The surface covered by this binder consisted of a pair of helices and their neighboring loops, where exposed hydrophobic side chains lay beside charged ones. It belonged to the phosphocarrier protein HPr from Planctomycetota, and the binder was a nanobody.

Target sequence: MPQEEQPVATRRVVVREPNGLHMRPAETVARTAMRFDATITLMQGDHRVDAKSIFDLITLAAEEGSELDLRAEGPDAEAAAETLATLFKNKFETPPSPGGEPPAK

Starting nanobody: EVQLVESGGGLVQPGGSLRLSCAASGFTFEKYFMSWVRQAPGKGLEWVATINEDGDFKDYVDSVKGRFTISRDNAKKSLYLQMNSLRAEDTAVYYCARFEYGPGIKMYRGQGTLVTVSS

The predicted pose of the binder on its target:
């Protein structure tokens, strides 16, 4: 199938975790992002990373208070962007889904 | 003192398999995410895989997805990498790694174990 144009959604998010976007919050972002088909990018200035890659997320070295731009592109872009923005707002505390994943550590 | 000792490397033909091991000491292993990184001849370090404390989250570089499996045994303070369907481009020194966060990123790693994939 030829490649089709995809929906795009963007959000501005703020790192609220006291120790920044370290391995635990990065896992929560990556695990959450992996639930969506969209390509999801987090950007800090010129530094762009794949939100589905825990190591890429770590390379941002984003400290508490850092503002990041989130861009989702794909069939579920709006749902992905909304979910991830809510995750940042809630300090990476995800409610358990029915029969689903444990909360973030 | 953090110590990480890798083992299990060797010479293998394309399509073959190897299992790497890493023995950890000097820190509370089960409280840390652990990673594998590799360095191919003449190239820089490449991250390969990461596993969380409990082993219920794993992530891989795209080039090894579906072929490599990271695992850990917290009782044995050990990290593993099962490598299947090996390719020539997987030839590298493989390092067991623990990353530390703060201003900048620090990496603790062992001496590495050489994996050579060649006909």
């Amino acid at each position: 199938m030829p490649q089709e144009e995809q929906p795009v959604a963007t959000r501005r998010v703020v790192v609220r975790e006291p120790n920044g976007l370290h391995m635990r919050p990065a896992e929560t972002v990556a695990r959450t992002a992996m639930r969506f088909d969209a390509t999801i990018t987090l950007m800090q200035g010129d530094h762009r990373v794949d939100a589905k890659s825990i190591f890429d997320l770590i390379t941002l070295a984003a400290e508490e208070g850092s503002e990041l731009d989130l861009r989702a592109e794909g069939p579920d872009a709006e749902a992905a962007a909304e979910t991830l923005a809510t995750l940042f707002k809630n300090k990476f505390e995800t409610p358990p889904s029915p029969g689903g994943e444990p909360p973030a550590k | 003192e953090v110590q990480l000792v890798e083992s299990g490397g060797g010479l293998v033909q394309p399509g073959g398999s190897l299992r790497l091991s890493c023995a950890a000491s000097g820190f509370t292993f089960e409280k840390y995410f652990m990673s594998w990184v590799r360095q191919a001849p003449g190239k820089g370090l490449e991250w390969v895989a990461t596993i969380n404390e409990d082993g219920d989250f794993k992530d891989y570089v795209d080039s090894v997805k579906g072929r490599f499996t990271i695992s850990r045994d917290n009782a044995k303070k050990s990290l593993y990498l099962q490598m299947n369907s090996l390719r020539a481009e997987d030839t590298a020194v493989y390092y067991c790694a623990r990353f530390e966060y703060g201003p900048g990123i620090k990496m603790y790693r062992g001496q590495g174990t050489l994996v050579t994939v060649s006909s």

All structures and binding outcomes here were predicted by computer, and none was measured. Numbering runs sequentially along each chain, not by an antibody scheme, and every substitution was made in the binder.

The first mutant, F33R in CDR1, ranked far worse than the starting design. F33 had rested against target M23, R24, E27 and I54, whereas the arginine mutant could not be placed reliably. A flexible cation was probably a poor replacement for a ring lying between hydrophobic residues and the target's own R24.

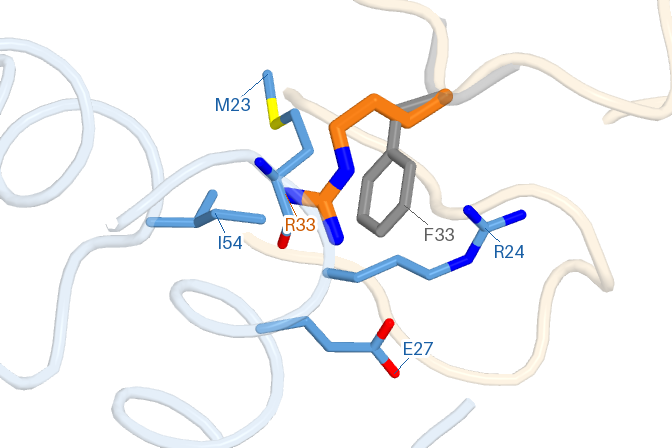
F33R is overlaid on the earlier pose near target M23, R24, E27 and I54, with the old side chain gray, the new one orange and target residues blue. In every panel, a dashed line is a polar contact in that particular model; the text goes by what most predictions agree on, which may be fewer bonds.

With N52Y in CDR2, predicted affinity fell steeply. N52 had formed a hydrogen bond to target E27, and no dependable pose emerged with tyrosine, perhaps because the ring was too large for that space.

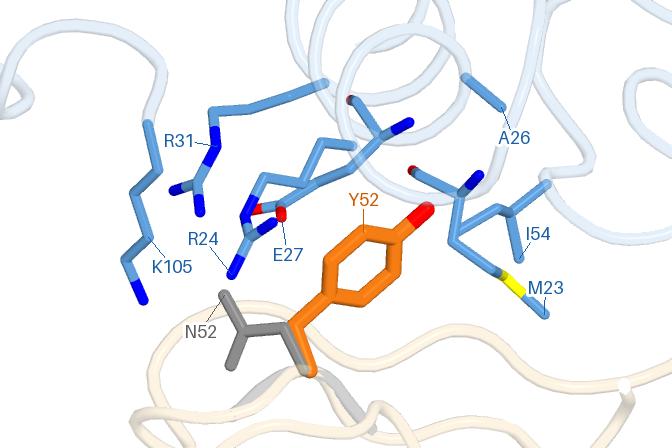
N52Y is overlaid on the earlier pose near target M23, R24, E27 and R31.

The pair T50A and F99E had a negative predicted effect. In CDR2, T50 had touched target M23, while alanine only grazed target I54. In CDR3, glutamate kept F99's contact with target M23 but exchanged target F55 for packing and a backbone hydrogen bond at R24, which binder F33 no longer touched. Neither substitution could be blamed alone.

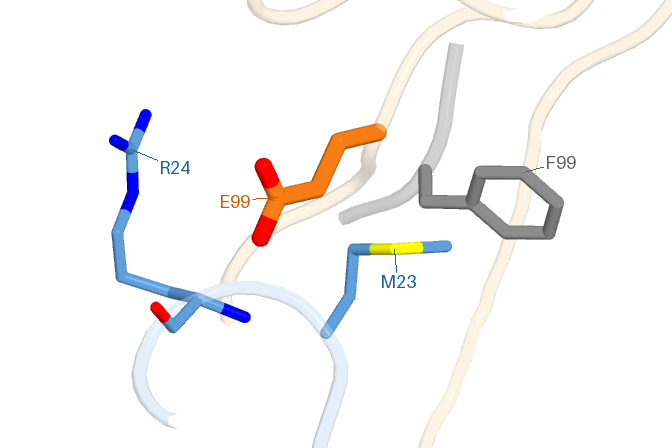
F99E is shown with target M23 and R24, the old binder overlaid on the new pose.

F99L ranked better and became the current lead. Leucine kept the contact with target F55, although both it and binder T50 lost touch with target M23. These losses did not explain the gain.

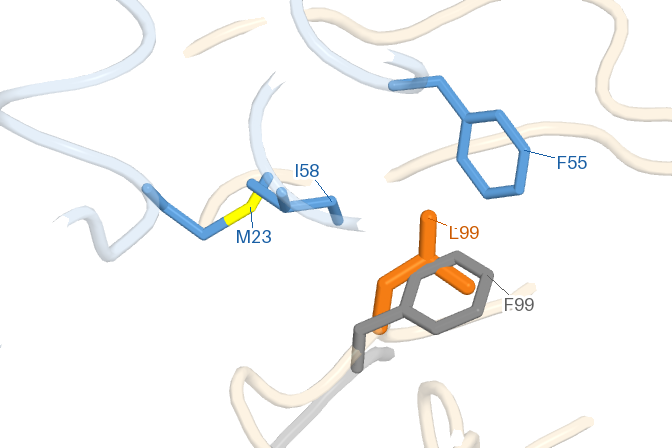
F99L is shown with target M23, F55 and I58.

Predicted affinity dropped sharply with Y101D in CDR3. In the current lead, Y101 lay against target L21, H22 and A61 and hydrogen-bonded to the backbone of A62. Aspartate made only a hydrogen bond to H22, and binder L99 lost target F55. A new bond from binder D59 to target S53 apparently could not make up for the missing packing.

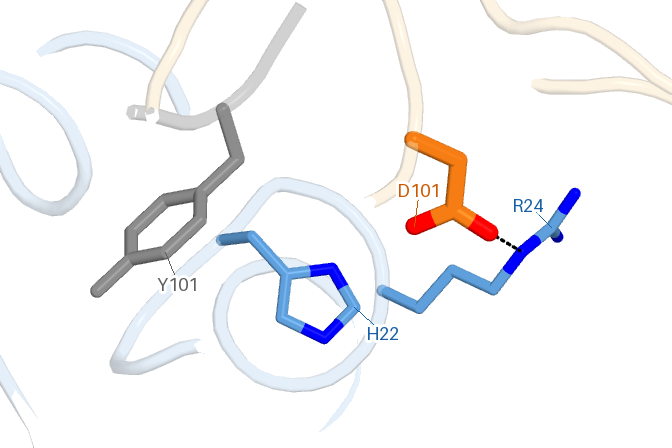
Y101D is shown with target H22 and R24, the old binder overlaid on the new pose.

A mutant combining F33W and Y101K ranked far below the current lead. It replaced both the ring beside target M23 and I54 and the ring beside target L21 and H22, and it gave no trustworthy complex. Bulk at 33, charge at 101, or both could have been responsible.

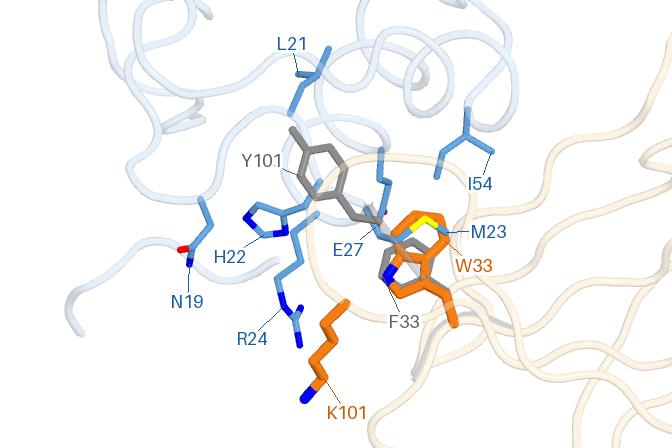
F33W and Y101K are overlaid on the earlier pose near target L21, H22, M23, E27 and I54.

F33Y raised predicted affinity and joined F99L in the current lead. Tyrosine preserved the packing against target M23, R24, E27 and I54 and added a hydrogen bond to E27. The likely benefit was a hydroxyl that reached a polar partner while the ring kept its place.

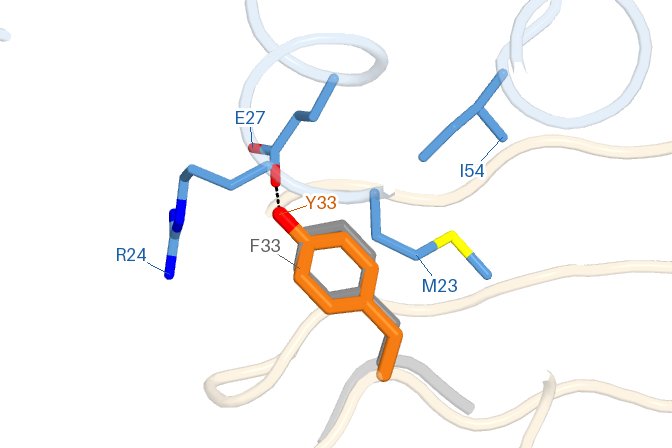
F33Y is shown with target M23, R24, E27 and I54.

The predicted effect of Y33T was strongly negative, and the binding mode became uncertain. Threonine also carries a hydroxyl, but it was presumably too short to reach target E27 while covering M23, R24 and I54 as tyrosine had.

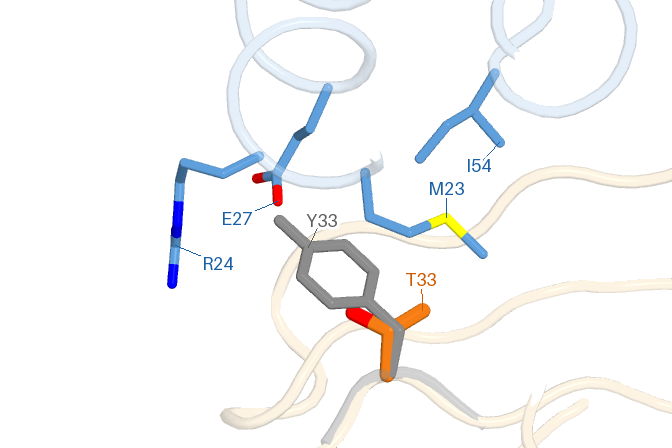
Y33T is overlaid on the earlier pose near target M23, R24, E27 and I54.

Together, D59F and L99V ranked far worse. In CDR2, phenylalanine spread over target M34, K52, S53 and I54 but gave up D59's hydrogen bond to the I54 backbone. The shorter valine scarcely reached target M23 and I58, whereas leucine in the current lead had packed against M23 and F55. Either loss might have outweighed the new ring's contacts.

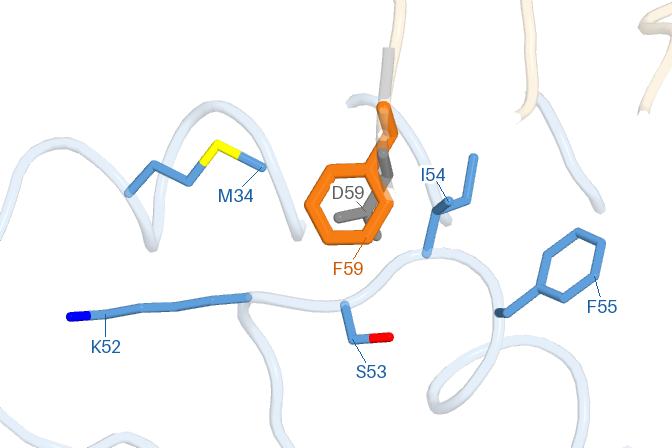
D59F is shown with target M34, K52, S53, I54 and F55.

Predicted affinity rose with Y101F and I105L, both in CDR3, and the pair was carried forward. F101 lost the tyrosine's hydrogen bonds to the backbone of target A61 and A62, but lay against G20 as well as L21, H22 and A61. I105 had only brushed target I58 and T59, while leucine settled onto F55 and I58; binder L99 meanwhile lost target M23. Better hydrophobic fit was a plausible cause, though the two contributions could not be separated.

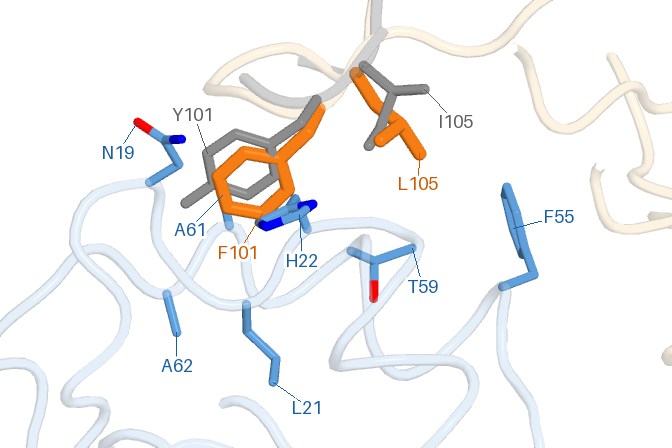
Y101F and I105L are shown with target L21, H22, F55, T59, A61 and A62.

F101E ranked far worse than this new lead. The ring's packing on target G20, L21, H22 and A61 gave way to glancing contacts with N19 and H22, and binder L99 moved from target F55 to M23. As with aspartate, a carboxylate seemed unable to stand in for a ring here.

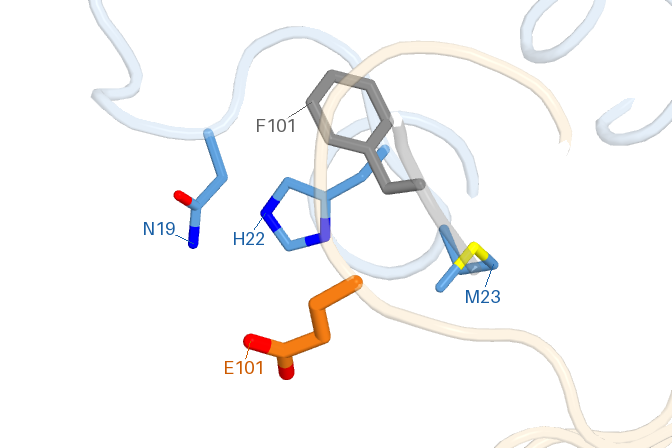
F101E is shown with target N19, H22 and M23, the old binder overlaid on the new pose.

F101G lowered predicted affinity. Glycine lost the ring's contacts and only skimmed target I58, although binder L99 gained target M23 and I58, and binder P103 gained target E63. The penalty was milder than for glutamate, suggesting that negative charge carried a cost beyond the loss of the ring.

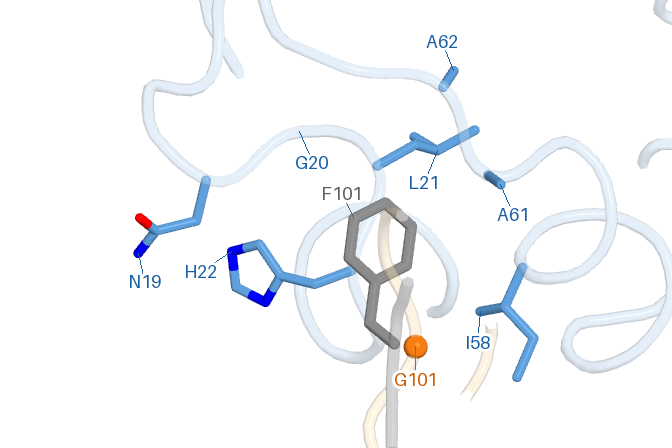
F101G is shown with target G20, L21, H22, I58 and A61.

For Y33Q, predicted affinity fell a long way, and no reliable pose was found. Glutamine could in principle have bonded to target E27, but it lacked the broad ring that had covered target M23, R24 and I54.

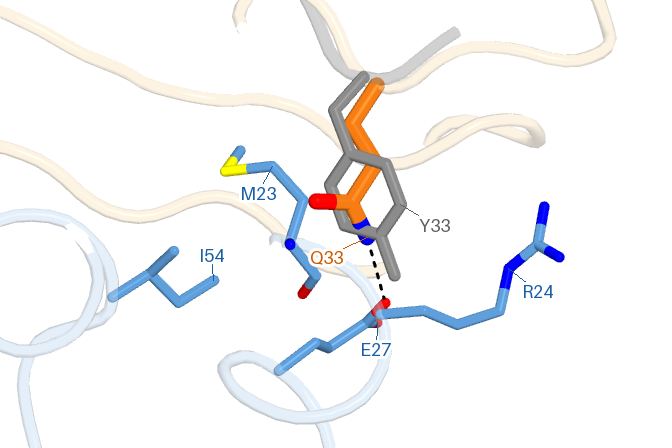
Y33Q is shown with target M23, R24, E27 and I54.

The CDR2 substitutions T50L and F57I had a large negative predicted effect. T50 by then touched target I54, and leucine added F55. F57 had spanned target E27, A30, R31, M34 and I54, of which isoleucine retained only E27 and R31. The binder shifted, and although its D59 found new hydrogen bonds, Y33 and D59 stopped packing against target I54. Crowding at 50 and reduced coverage at 57 were both possible causes.

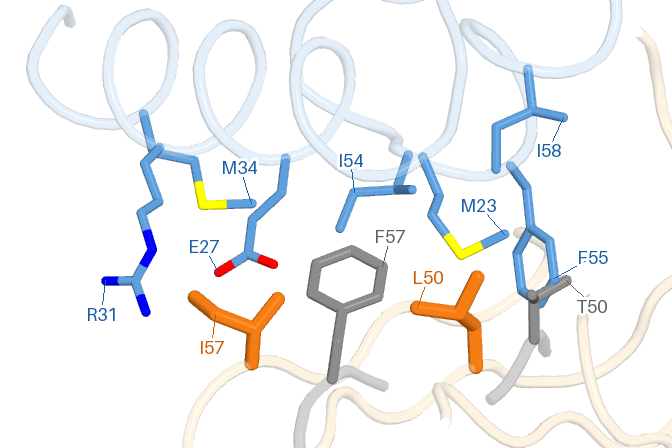
T50L and F57I are shown with target E27, R31, M34, I54 and F55.

The mutant carrying Y33V and D59T ranked far lower. It removed the ring that bonded to target E27 and the aspartate that bonded to the target I54 backbone, and its placement was unresolved. Earlier mutants made the loss of the ring a sufficient explanation, so little could be learned about T59.

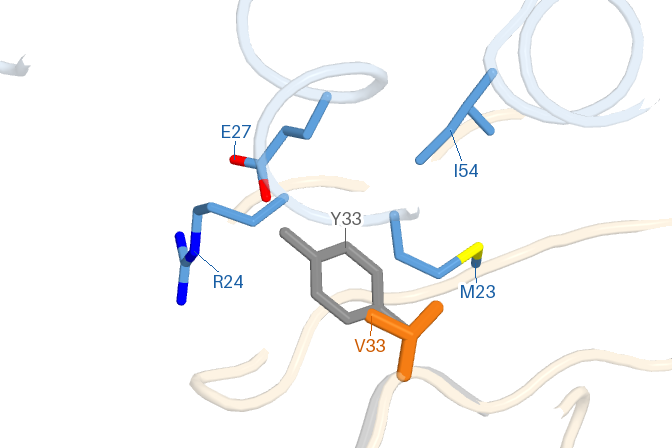
Y33V is overlaid on the earlier pose near target M23, R24, E27 and I54.

T50W sent predicted affinity sharply down. Tryptophan reached target M23 in addition to I54, but the binder moved, its Y33 lost I54, and its D59 lost both packing and the backbone hydrogen bond there. The large indole probably pushed its neighbors out of position.

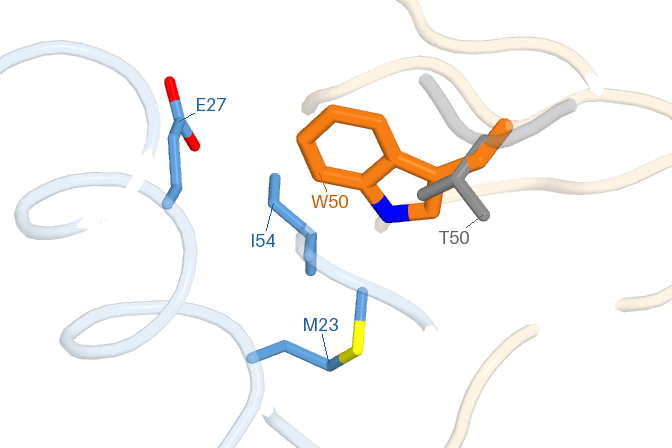
T50W is shown with target M23, E27 and I54.

T50E ranked far worse than the current lead and produced no credible pose. Threonine had sat against target I54, so glutamate would probably have brought an unpaired charge into hydrophobic surroundings.

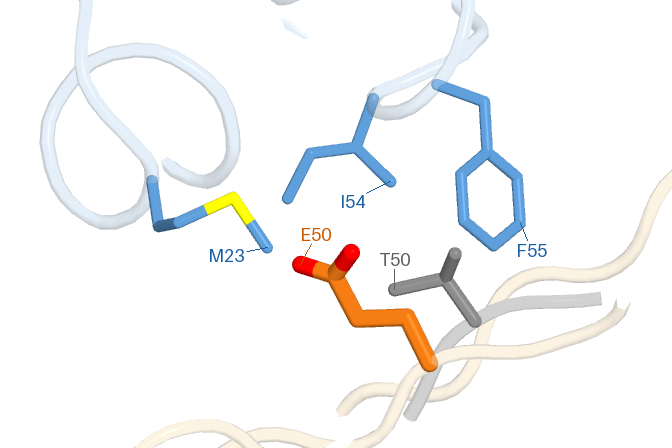
T50E is shown with target M23, I54 and F55.

The best design overall carried F33Y, F99L, Y101F and I105L. It ranked far better than the starting nanobody, and its interface was predicted with confidence.

Final nanobody: EVQLVESGGGLVQPGGSLRLSCAASGFTFEKYYMSWVRQAPGKGLEWVATINEDGDFKDYVDSVKGRFTISRDNAKKSLYLQMNSLRAEDTAVYYCARLEFGPGLKMYRGQGTLVTVSS

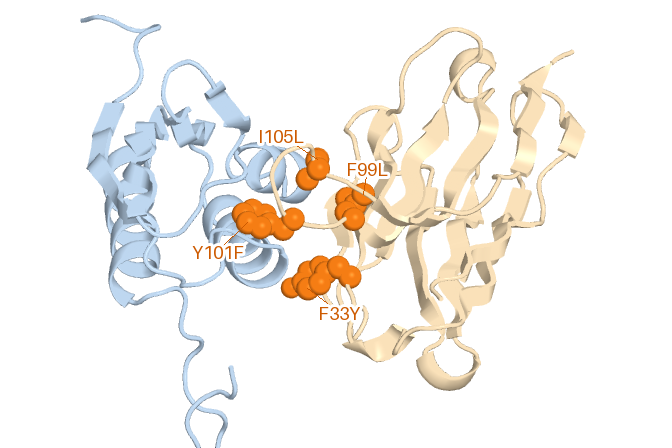
The final complex is shown with the target pale blue, the binder pale orange and the side chains that differ from the start as orange spheres.

Taken together, the predictions favored a binder that covered the target's hydrophobic patch with well-fitted side chains. Binder position 33 did best with tyrosine, which combined packing on target M23, R24 and I54 with a hydrogen bond to E27. Position 101 favored an aromatic ring against target L21, H22 and A61. Leucine suited position 99, joining framework W47 and CDR3 L105 around target F55, although L105 was tested only together with F101. Positions 50 and 52 favored their compact threonine and asparagine.

The best design also kept F57 along the target helix, D59 at the target I54 backbone, and salt bridges from binder E53 and D56 to target R24 and R31, respectively, though none of these was tested in isolation. The predictions argued against removing the rings at 33 or 101, placing acids at 50 or 101, and adding bulk at 50 or 52.